# A nanobody against DnaJ: side chains at the interface

The target is the chaperone protein DnaJ from Eubacteriales, and the sequence used here may cover only part of it. The binding site is largely helical and rich in acidic residues, with a short loop and some exposed leucines. The binder is a nanobody, numbered sequentially along its chain rather than by an antibody scheme.

Target sequence: MDPYKVLGVSENASTEEIKRAYKNILNEYSRDGKPFSSRPLAEDVLNDANMAYDLLLNGGIYKEIRSYIDNNNISIAESKLNLLDLQNSAEWNYLMGFVYFKKGWFDQGIQHILKSTDLDPDNEEYLDTLDTLRKRSNEIANYYKKTNQNTPPQSGMNLCGGGGNPSGGSSGMC

Starting nanobody: DVQLQASGGGSVQAGGSLRLSCVASQNILSLKSMGWYRQVPGSQRERVALIKSHLILYAGSVEGRFTISRDNAKNSIYLQMNNLKPEDSAVYYCRARLSRAYWGQGTQVTVSS

Predicted structure:
Amino acid sequence: MDPYKVLGVSENASTEEIKRAYKNILNEYSRDGKPFSSRPLAEDVLNDANMAYDLLLNGGIYKEIRSYIDNNNISIAESKLNLLDLQNSAEWNYLMGFVYFKKGWFDQGIQHILKSTDLDPDNEEYLDTLDTLRKRSNEIANYYKKTNQNTPPQSGMNLCGGGGNPSGGSSGMC
Amino acid sequence: DVQLQASGGGSVQAGGSLRLSCVASQNILSLKSMGWYRQVPGSQRERVALIKSHLILYAGSVEGRFTISRDNAKNSIYLQMNNLKPEDSAVYYCRARLSRAYWGQGTQVTVSS
Repeated sequence: MDPYKVLGVSENASTEEIKRAYKNILNEYSRDGKPFSSRPLAEDVLNDANMAYDLLLNGGIYKEIRSYIDNNNISIAESKLNLLDLQNSAEWNYLMGFVYFKKGWFDQGIQHILKSTDLDPDNEEYLDTLDTLRKRSNEIANYYKKTNQNTPPQSGMNLCGGGGNPSGGSSGMC
Repeated sequence: DVQLQASGGGSVQAGGSLRLSCVASQNILSLKSMGWYRQVPGSQRERVALIKSHLILYAGSVEGRFTISRDNAKNSIYLQMNNLKPEDSAVYYCRARLSRAYWGQGTQVTVSS
């Protein structure tokens, strides 16, 4: 998306102009029960405005957090995400998902990735990640079925990739 | 602006099939994504199926039963709905994304037990 176009501001808009434009959109659509057939849903307009605002205000910090995750500085990345605490941000949820994956909390990581695709259903990166997770989960399940034909397959409670426990335990889906 | 015309709804008994169609007013190759959503009165719209480039995603409740497809020559997407259940009863909307989301007017699907 083009966040400047979504908020109806110039690319040279000040932070105050961006905040004012966002506030105006919230005021117009949060009180609006207007009937329509050809108008966009208020929920869609508000979601697009929220994403545009988040990108313009927090895009720099998200880029920094991505760098920390890429460099395996997960503790710093998590601290910055928790300070933002933007549970309705698609990007925030996406990055929290990777933090959870790196910590070995795969179910929570998957839930955050899923939420990011609900908040931004057109984001190709988020959709590709969700598709990869689905394919990897299926490959793991099929592998255990073929390898352990005489034992019940373990259903996907945890995915491989970050479990640092040498003992193996019940997380042996990897 | 993108105009979307959804059709193909109707009444069927459980286990039946329906095929929904959605025609776009412009070349669907210029759209970022298209999909199907459904809404039961008093609830939020829920995503049923999404198609974006070669990526296809389904809601878990319909996976294996529903198939989304597209026909670029007809500027259309389709939703083949097999093994329909009463809980599939809803108004089905097609959605397209360009600079923003655009919605069709919806088509009613009713599945009786």

All structures here are computed, and every gain or loss in binding is a prediction rather than a measurement.

In the starting model, the binder's CDR3 faces target D44, D48 and D122, while its CDR2 lies along the helix carrying target E124, L127, L130, D131 and R134. The binder's framework also takes part, with R47 reaching target T117 and D118, and W103 meeting target D44. Each mutant is made from the best design so far and compared with it.

## CDR3 and the aspartates

The binding outlook for R97E is likely strongly negative. Binder R97, in CDR3, forms salt bridges with target D48 and D122, whereas the glutamate mutant cannot be placed on the target with confidence. The swap puts a negative charge between carboxylates, so repulsion is the probable cause. R97 stays.

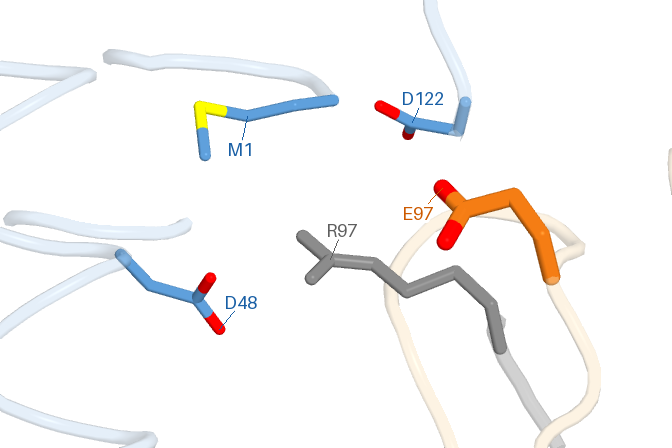
R97E near target M1, D48 and D122, with the old side chain in gray, the new one in orange and the target's residues in blue. These views use one predicted model apiece and draw its polar contacts as dashes; the text follows the consensus of the predictions, so the two can differ.

The predicted outcome of S33T/R97F/A101P for engagement of the target is a loss. Before the swaps, binder S33 in CDR1 hydrogen-bonds to target D122, R97 has its salt bridges, and A101 in CDR3 rests against target D44. No reliable pose emerges afterward. Removing a charge or stiffening the loop with proline could each matter, but the effects cannot be separated, and none of the swaps is kept.

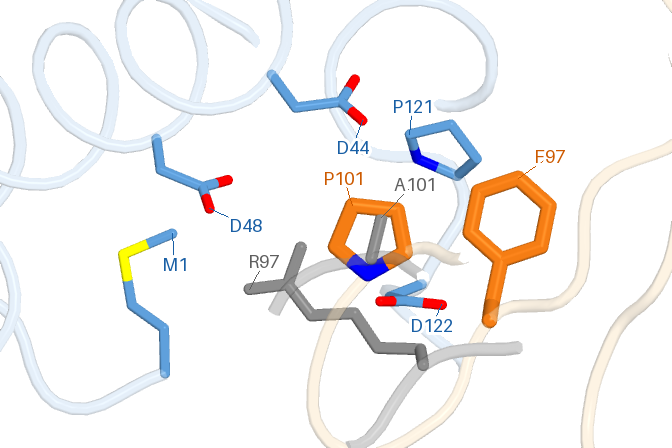
R97F and A101P with target M1, D44, D48, P121 and D122.

R97N is likely detrimental to binding, relative to the best design so far. Asparagine still touches target D122 and hydrogen-bonds to it, but the salt bridges are gone. The pose shifts, bringing binder R45 to target P40, E43 and D44 and breaking the backbone hydrogen bond between binder Y58 and target R134. A short, neutral amide seems an incomplete substitute for arginine here, so the starting design stands.

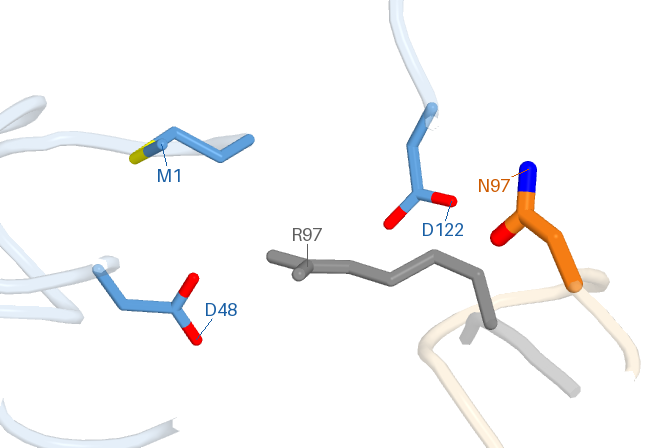
R97N with target M1, D48 and D122.

## The CDR loops around target P121 and D122

For L50H, the binding outlook is likely strongly positive. Binder L50, in CDR2, lies against target L127. Histidine instead leans on target P121 and hydrogen-bonds to its backbone, while binder Y58 loses its bond to target R134. A ring that offers both a flat face and a polar group plausibly suits the exposed loop in this pose. The mutant becomes the best design so far.

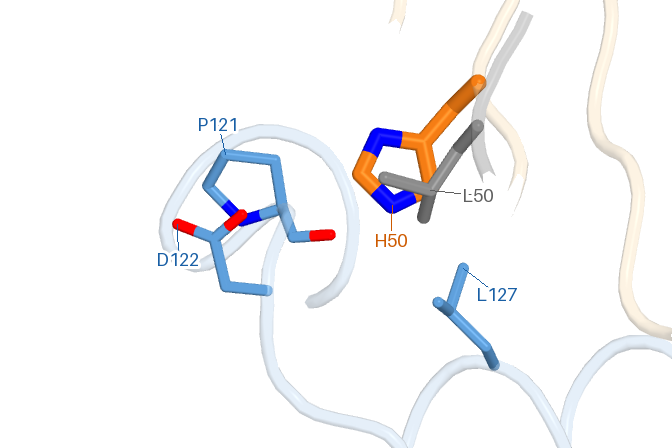
L50H with target P121, D122 and L127.

The computed outcome of R97N/R100W/A101Y is a large loss. In the parent, binder R97 pairs with target D48 and D122, R100 lies against target P40, and A101 grazes target D44. The mutant has no dependable pose. It strips positive charge from CDR3 and adds bulky rings, either of which may fit this acidic surface poorly. R97N was already unfavorable alone, but each swap's share here is unknown, and all are dropped.

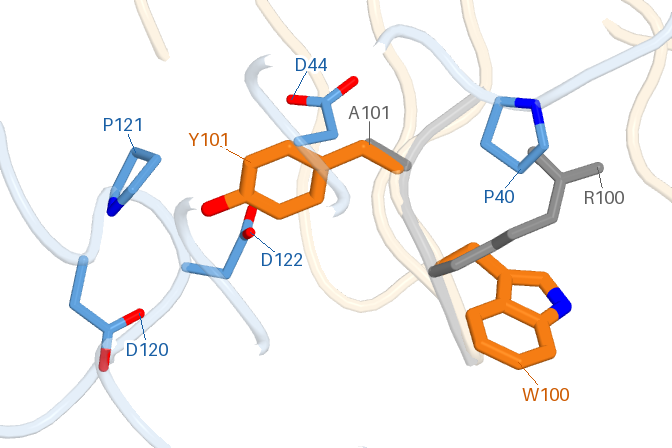
R100W and A101Y, laid onto the earlier design's pose, with target P40, D44, D120, P121 and D122.

I28V is likely beneficial for binding the target. Neither isoleucine nor the smaller valine makes a lasting target contact from this CDR1 position, so the contacts do not explain the gain. V28 is carried forward alongside H50.

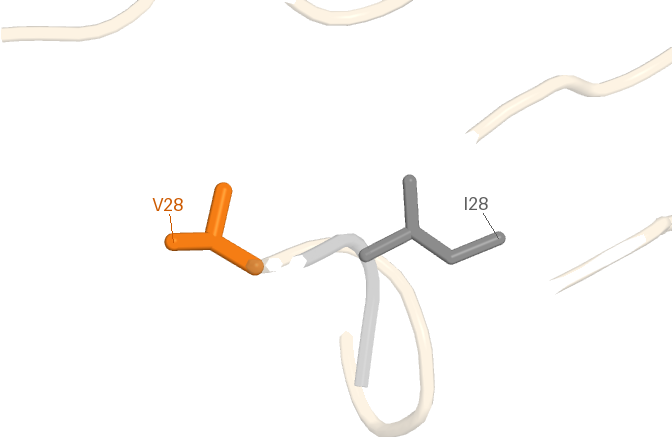
I28V, with the old binder laid onto the new pose and no target residue close enough to draw.

The binding outlook for R97F on its own is likely negative. At this stage binder R97 forms a salt bridge with target D48 and touches D122. Phenylalanine lies against target P121 and D122 but cannot pair with a charge. Its neighbors rearrange: binder R95 switches its salt bridge from target D122 to D44, K52 trades a hydrogen bond to the D122 backbone for a salt bridge, and R47 settles against target D118. These changes apparently do not repay the lost arginine, and the swap is not kept.

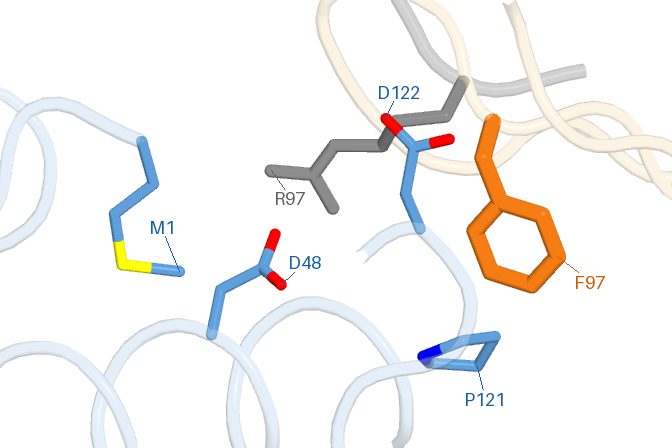
R97F with target M1, D48, P121 and D122.

## CDR2 and the helix around target L127

The predicted outcome of H54S/L55N/R100F for engagement of the target is a large loss. Binder H54 has no persistent contact and R100 only brushes target D48, but L55 sits against target L127, D128 and D131. The mutant cannot be confidently docked. Replacing that leucine with a polar side chain is a reasonable suspect, although no mutant isolates it. The design is left unchanged.

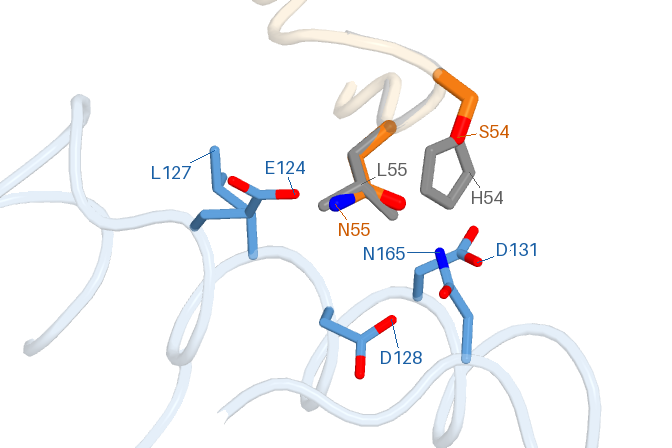
L55N and H54S, laid onto the earlier design's pose, with target E124, L127, D128, D131 and N165.

H54K is likely neutral for binding, relative to the best design so far. Like the histidine, the lysine at this CDR2 position finds no steady partner. Added positive charge seems to bring little when it does not engage a carboxylate, even on an acidic target. H54 remains.

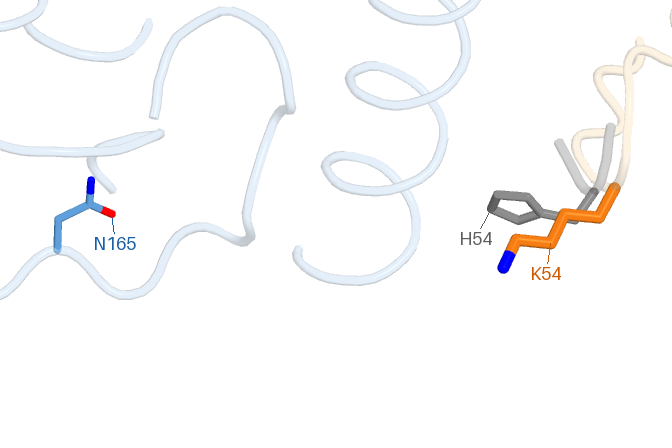
H54K near target N165.

For K52Y/L57I/R97F, the binding outlook is likely positive. Binder K52 had touched target E124 and L127 and hydrogen-bonded to the D122 backbone. Tyrosine covers target E124, L127 and D128 and hydrogen-bonds to D128. Binder I57 keeps the leucine's contact with target L130 but not with L127, and F97 rests on target D122 without the salt bridge to D48.

The pose also shifts. Binder K32 and R47 gain salt bridges with target E124 and D118, respectively. The hydrogen bonds from binder S33 to target D122 and from H50 to target P121 disappear, as does the contact of binder L55 with target D128. Since R97F alone was unfavorable, the CDR2 swaps presumably offset it or create a pose that accommodates it. All three swaps are carried forward together.

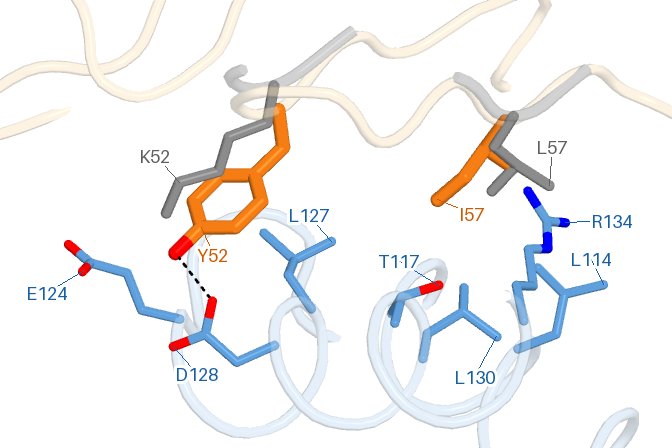
K52Y and L57I, with the old binder laid onto the new pose, among target L114, T117, E124, L127, D128, L130 and R134.

The computed outcome of V28I/H50L/H54T is essentially no change. Binder position 28 still makes no lasting contact, L50 only skims target P121 and L127 where histidine sat against them, and T54 lightly touches target D131 and K135. This mutant undoes two earlier gains at no evident cost. Those gains may have depended on the earlier pose, in which H50 had its hydrogen bond, or T54 may compensate. V28, H50 and H54 are retained.

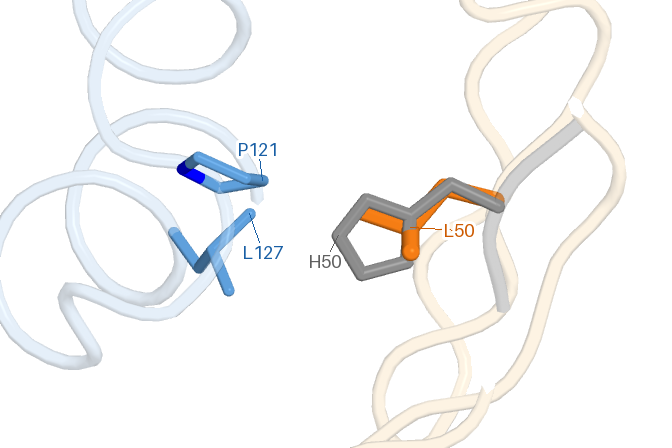
H50L with target P121 and L127.

L55Y is likely strongly detrimental to binding the target. Binder L55 nestles among target L127, L130, D131 and R134, whereas tyrosine keeps only the contact with D131. The long, rigid ring probably cannot fit where the branched leucine does, leaving the target's leucines less well covered. L55 stays.

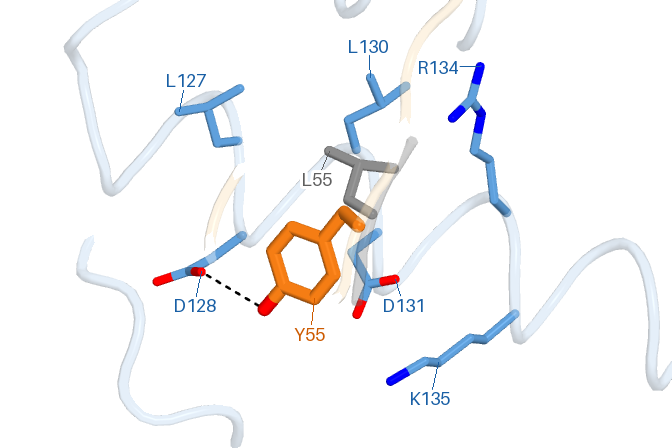
L55Y with target L127, D128, L130, D131, R134 and K135.

The binding outlook for Y52N/L55R/F97I is likely strongly negative. The swaps remove the binder's Y52 ring from target E124, L127 and D128, put a charge into the partly hydrophobic niche of L55, and replace the F97 ring lying on target D122. No trustworthy pose results. Lost nonpolar contact along the helix is a plausible cause, though no single swap can be blamed, and none is adopted.

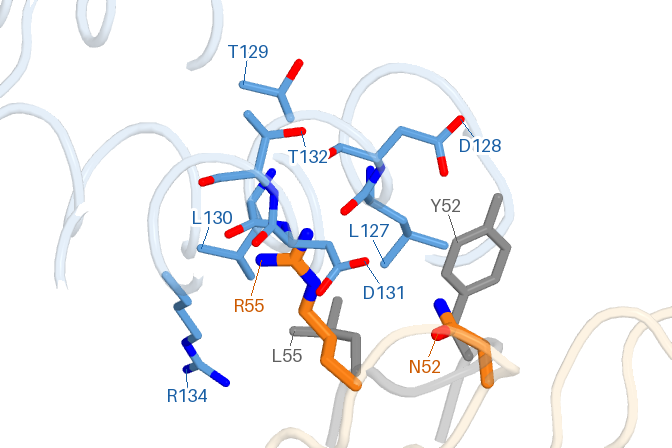
L55R and Y52N, laid onto the earlier design's pose, with target L127, D128, T129, L130, D131, T132 and R134.

The predicted outcome of I56L for engagement of the target is little or no change. This CDR2 residue hydrogen-bonds to target R134 through its backbone, and leucine preserves the bond. A main-chain contact would be expected to tolerate such a similar side chain. I56 is kept.

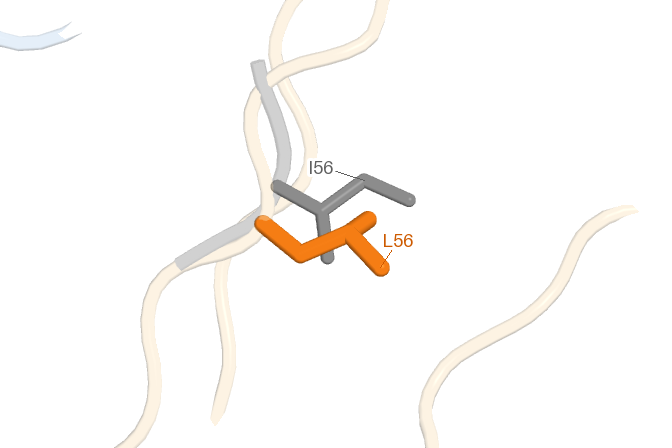
I56L, with no target residue close enough to draw.

Y52A is likely strongly detrimental to binding, relative to the best design so far. Alanine hardly reaches target L127 and gives up the tyrosine's contacts with E124 and D128, including the hydrogen bond. Binder K32 also loses its salt bridge to target E124, H50 comes off target L127, and L55 comes off target L130. Binder S33 and H50 regain their hydrogen bonds to target D122 and P121, evidently without making up the difference. This single swap suggests that Y52 both grips the helix and holds its neighbors in place, and the tyrosine stays.

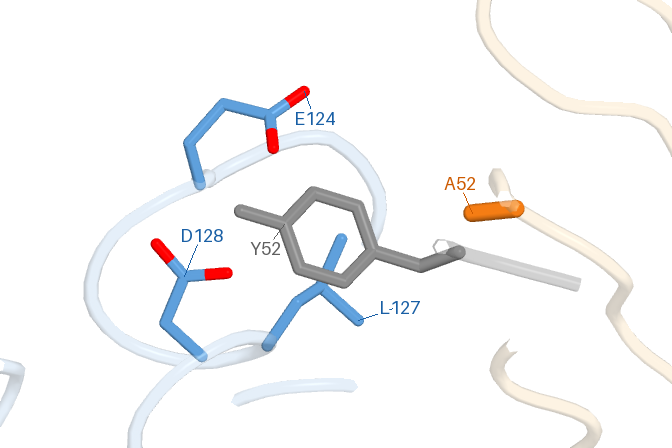
Y52A with target E124, L127 and D128.

## The resulting complex

The best design overall is I28V/L50H/K52Y/L57I/R97F. It is predicted to bind far better than the starting nanobody, and its interface is modelled with confidence.

Final nanobody: DVQLQASGGGSVQAGGSLRLSCVASQNVLSLKSMGWYRQVPGSQRERVAHIYSHLIIYAGSVEGRFTISRDNAKNSIYLQMNNLKPEDSAVYYCRAFLSRAYWGQGTQVTVSS

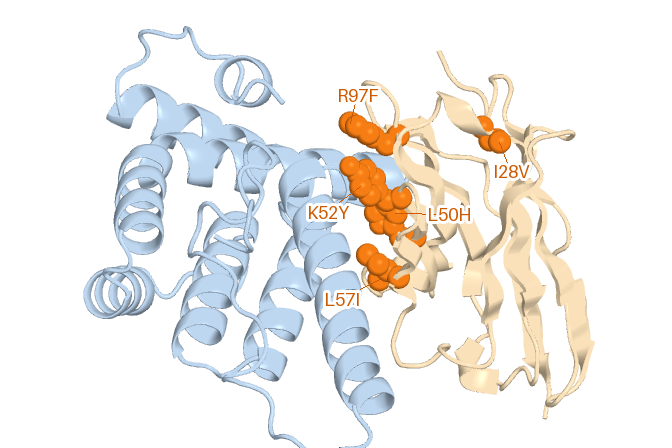
The whole final complex, with the target in pale blue, the binder in pale orange and the side chains that differ from the start as orange spheres.

## What this target wants from a binder

The predictions favor a CDR2 that fits closely along the helix from target E124 to R134. The clearest preferences are for tyrosine at binder position 52, with its broad ring and hydrogen bond to target D128, and for a compact leucine at 55 against target L127 and L130. Binder I57 adds contact with L130, and position 56 contributes its backbone. Histidine at 50 and valine at 28 each helped when introduced, but may be dispensable in the final pose.

Around that core, the final model pairs basic binder residues with target acids: K32 with E124, R45 with D44, R47 with D118 and R95 with D122. The binder's framework Q39 hydrogen-bonds to target E43, Y93 and W103 cover target P40, and W103 also bonds to D44. None of these binder residues was varied, so their importance is inferred from the structure alone. At position 97, arginine is favored over every single swap tried, and phenylalanine appears in an improved design only together with Y52 and I57.

The predictions argue against an acid at binder position 97, a tyrosine at 55, and cutting 52 back to alanine. Polar or charged residues at 55 and multiple swaps within CDR3 also fared poorly, though only in combinations that hide the individual causes. The swaps tried at 54 and 56 offer no predicted gain.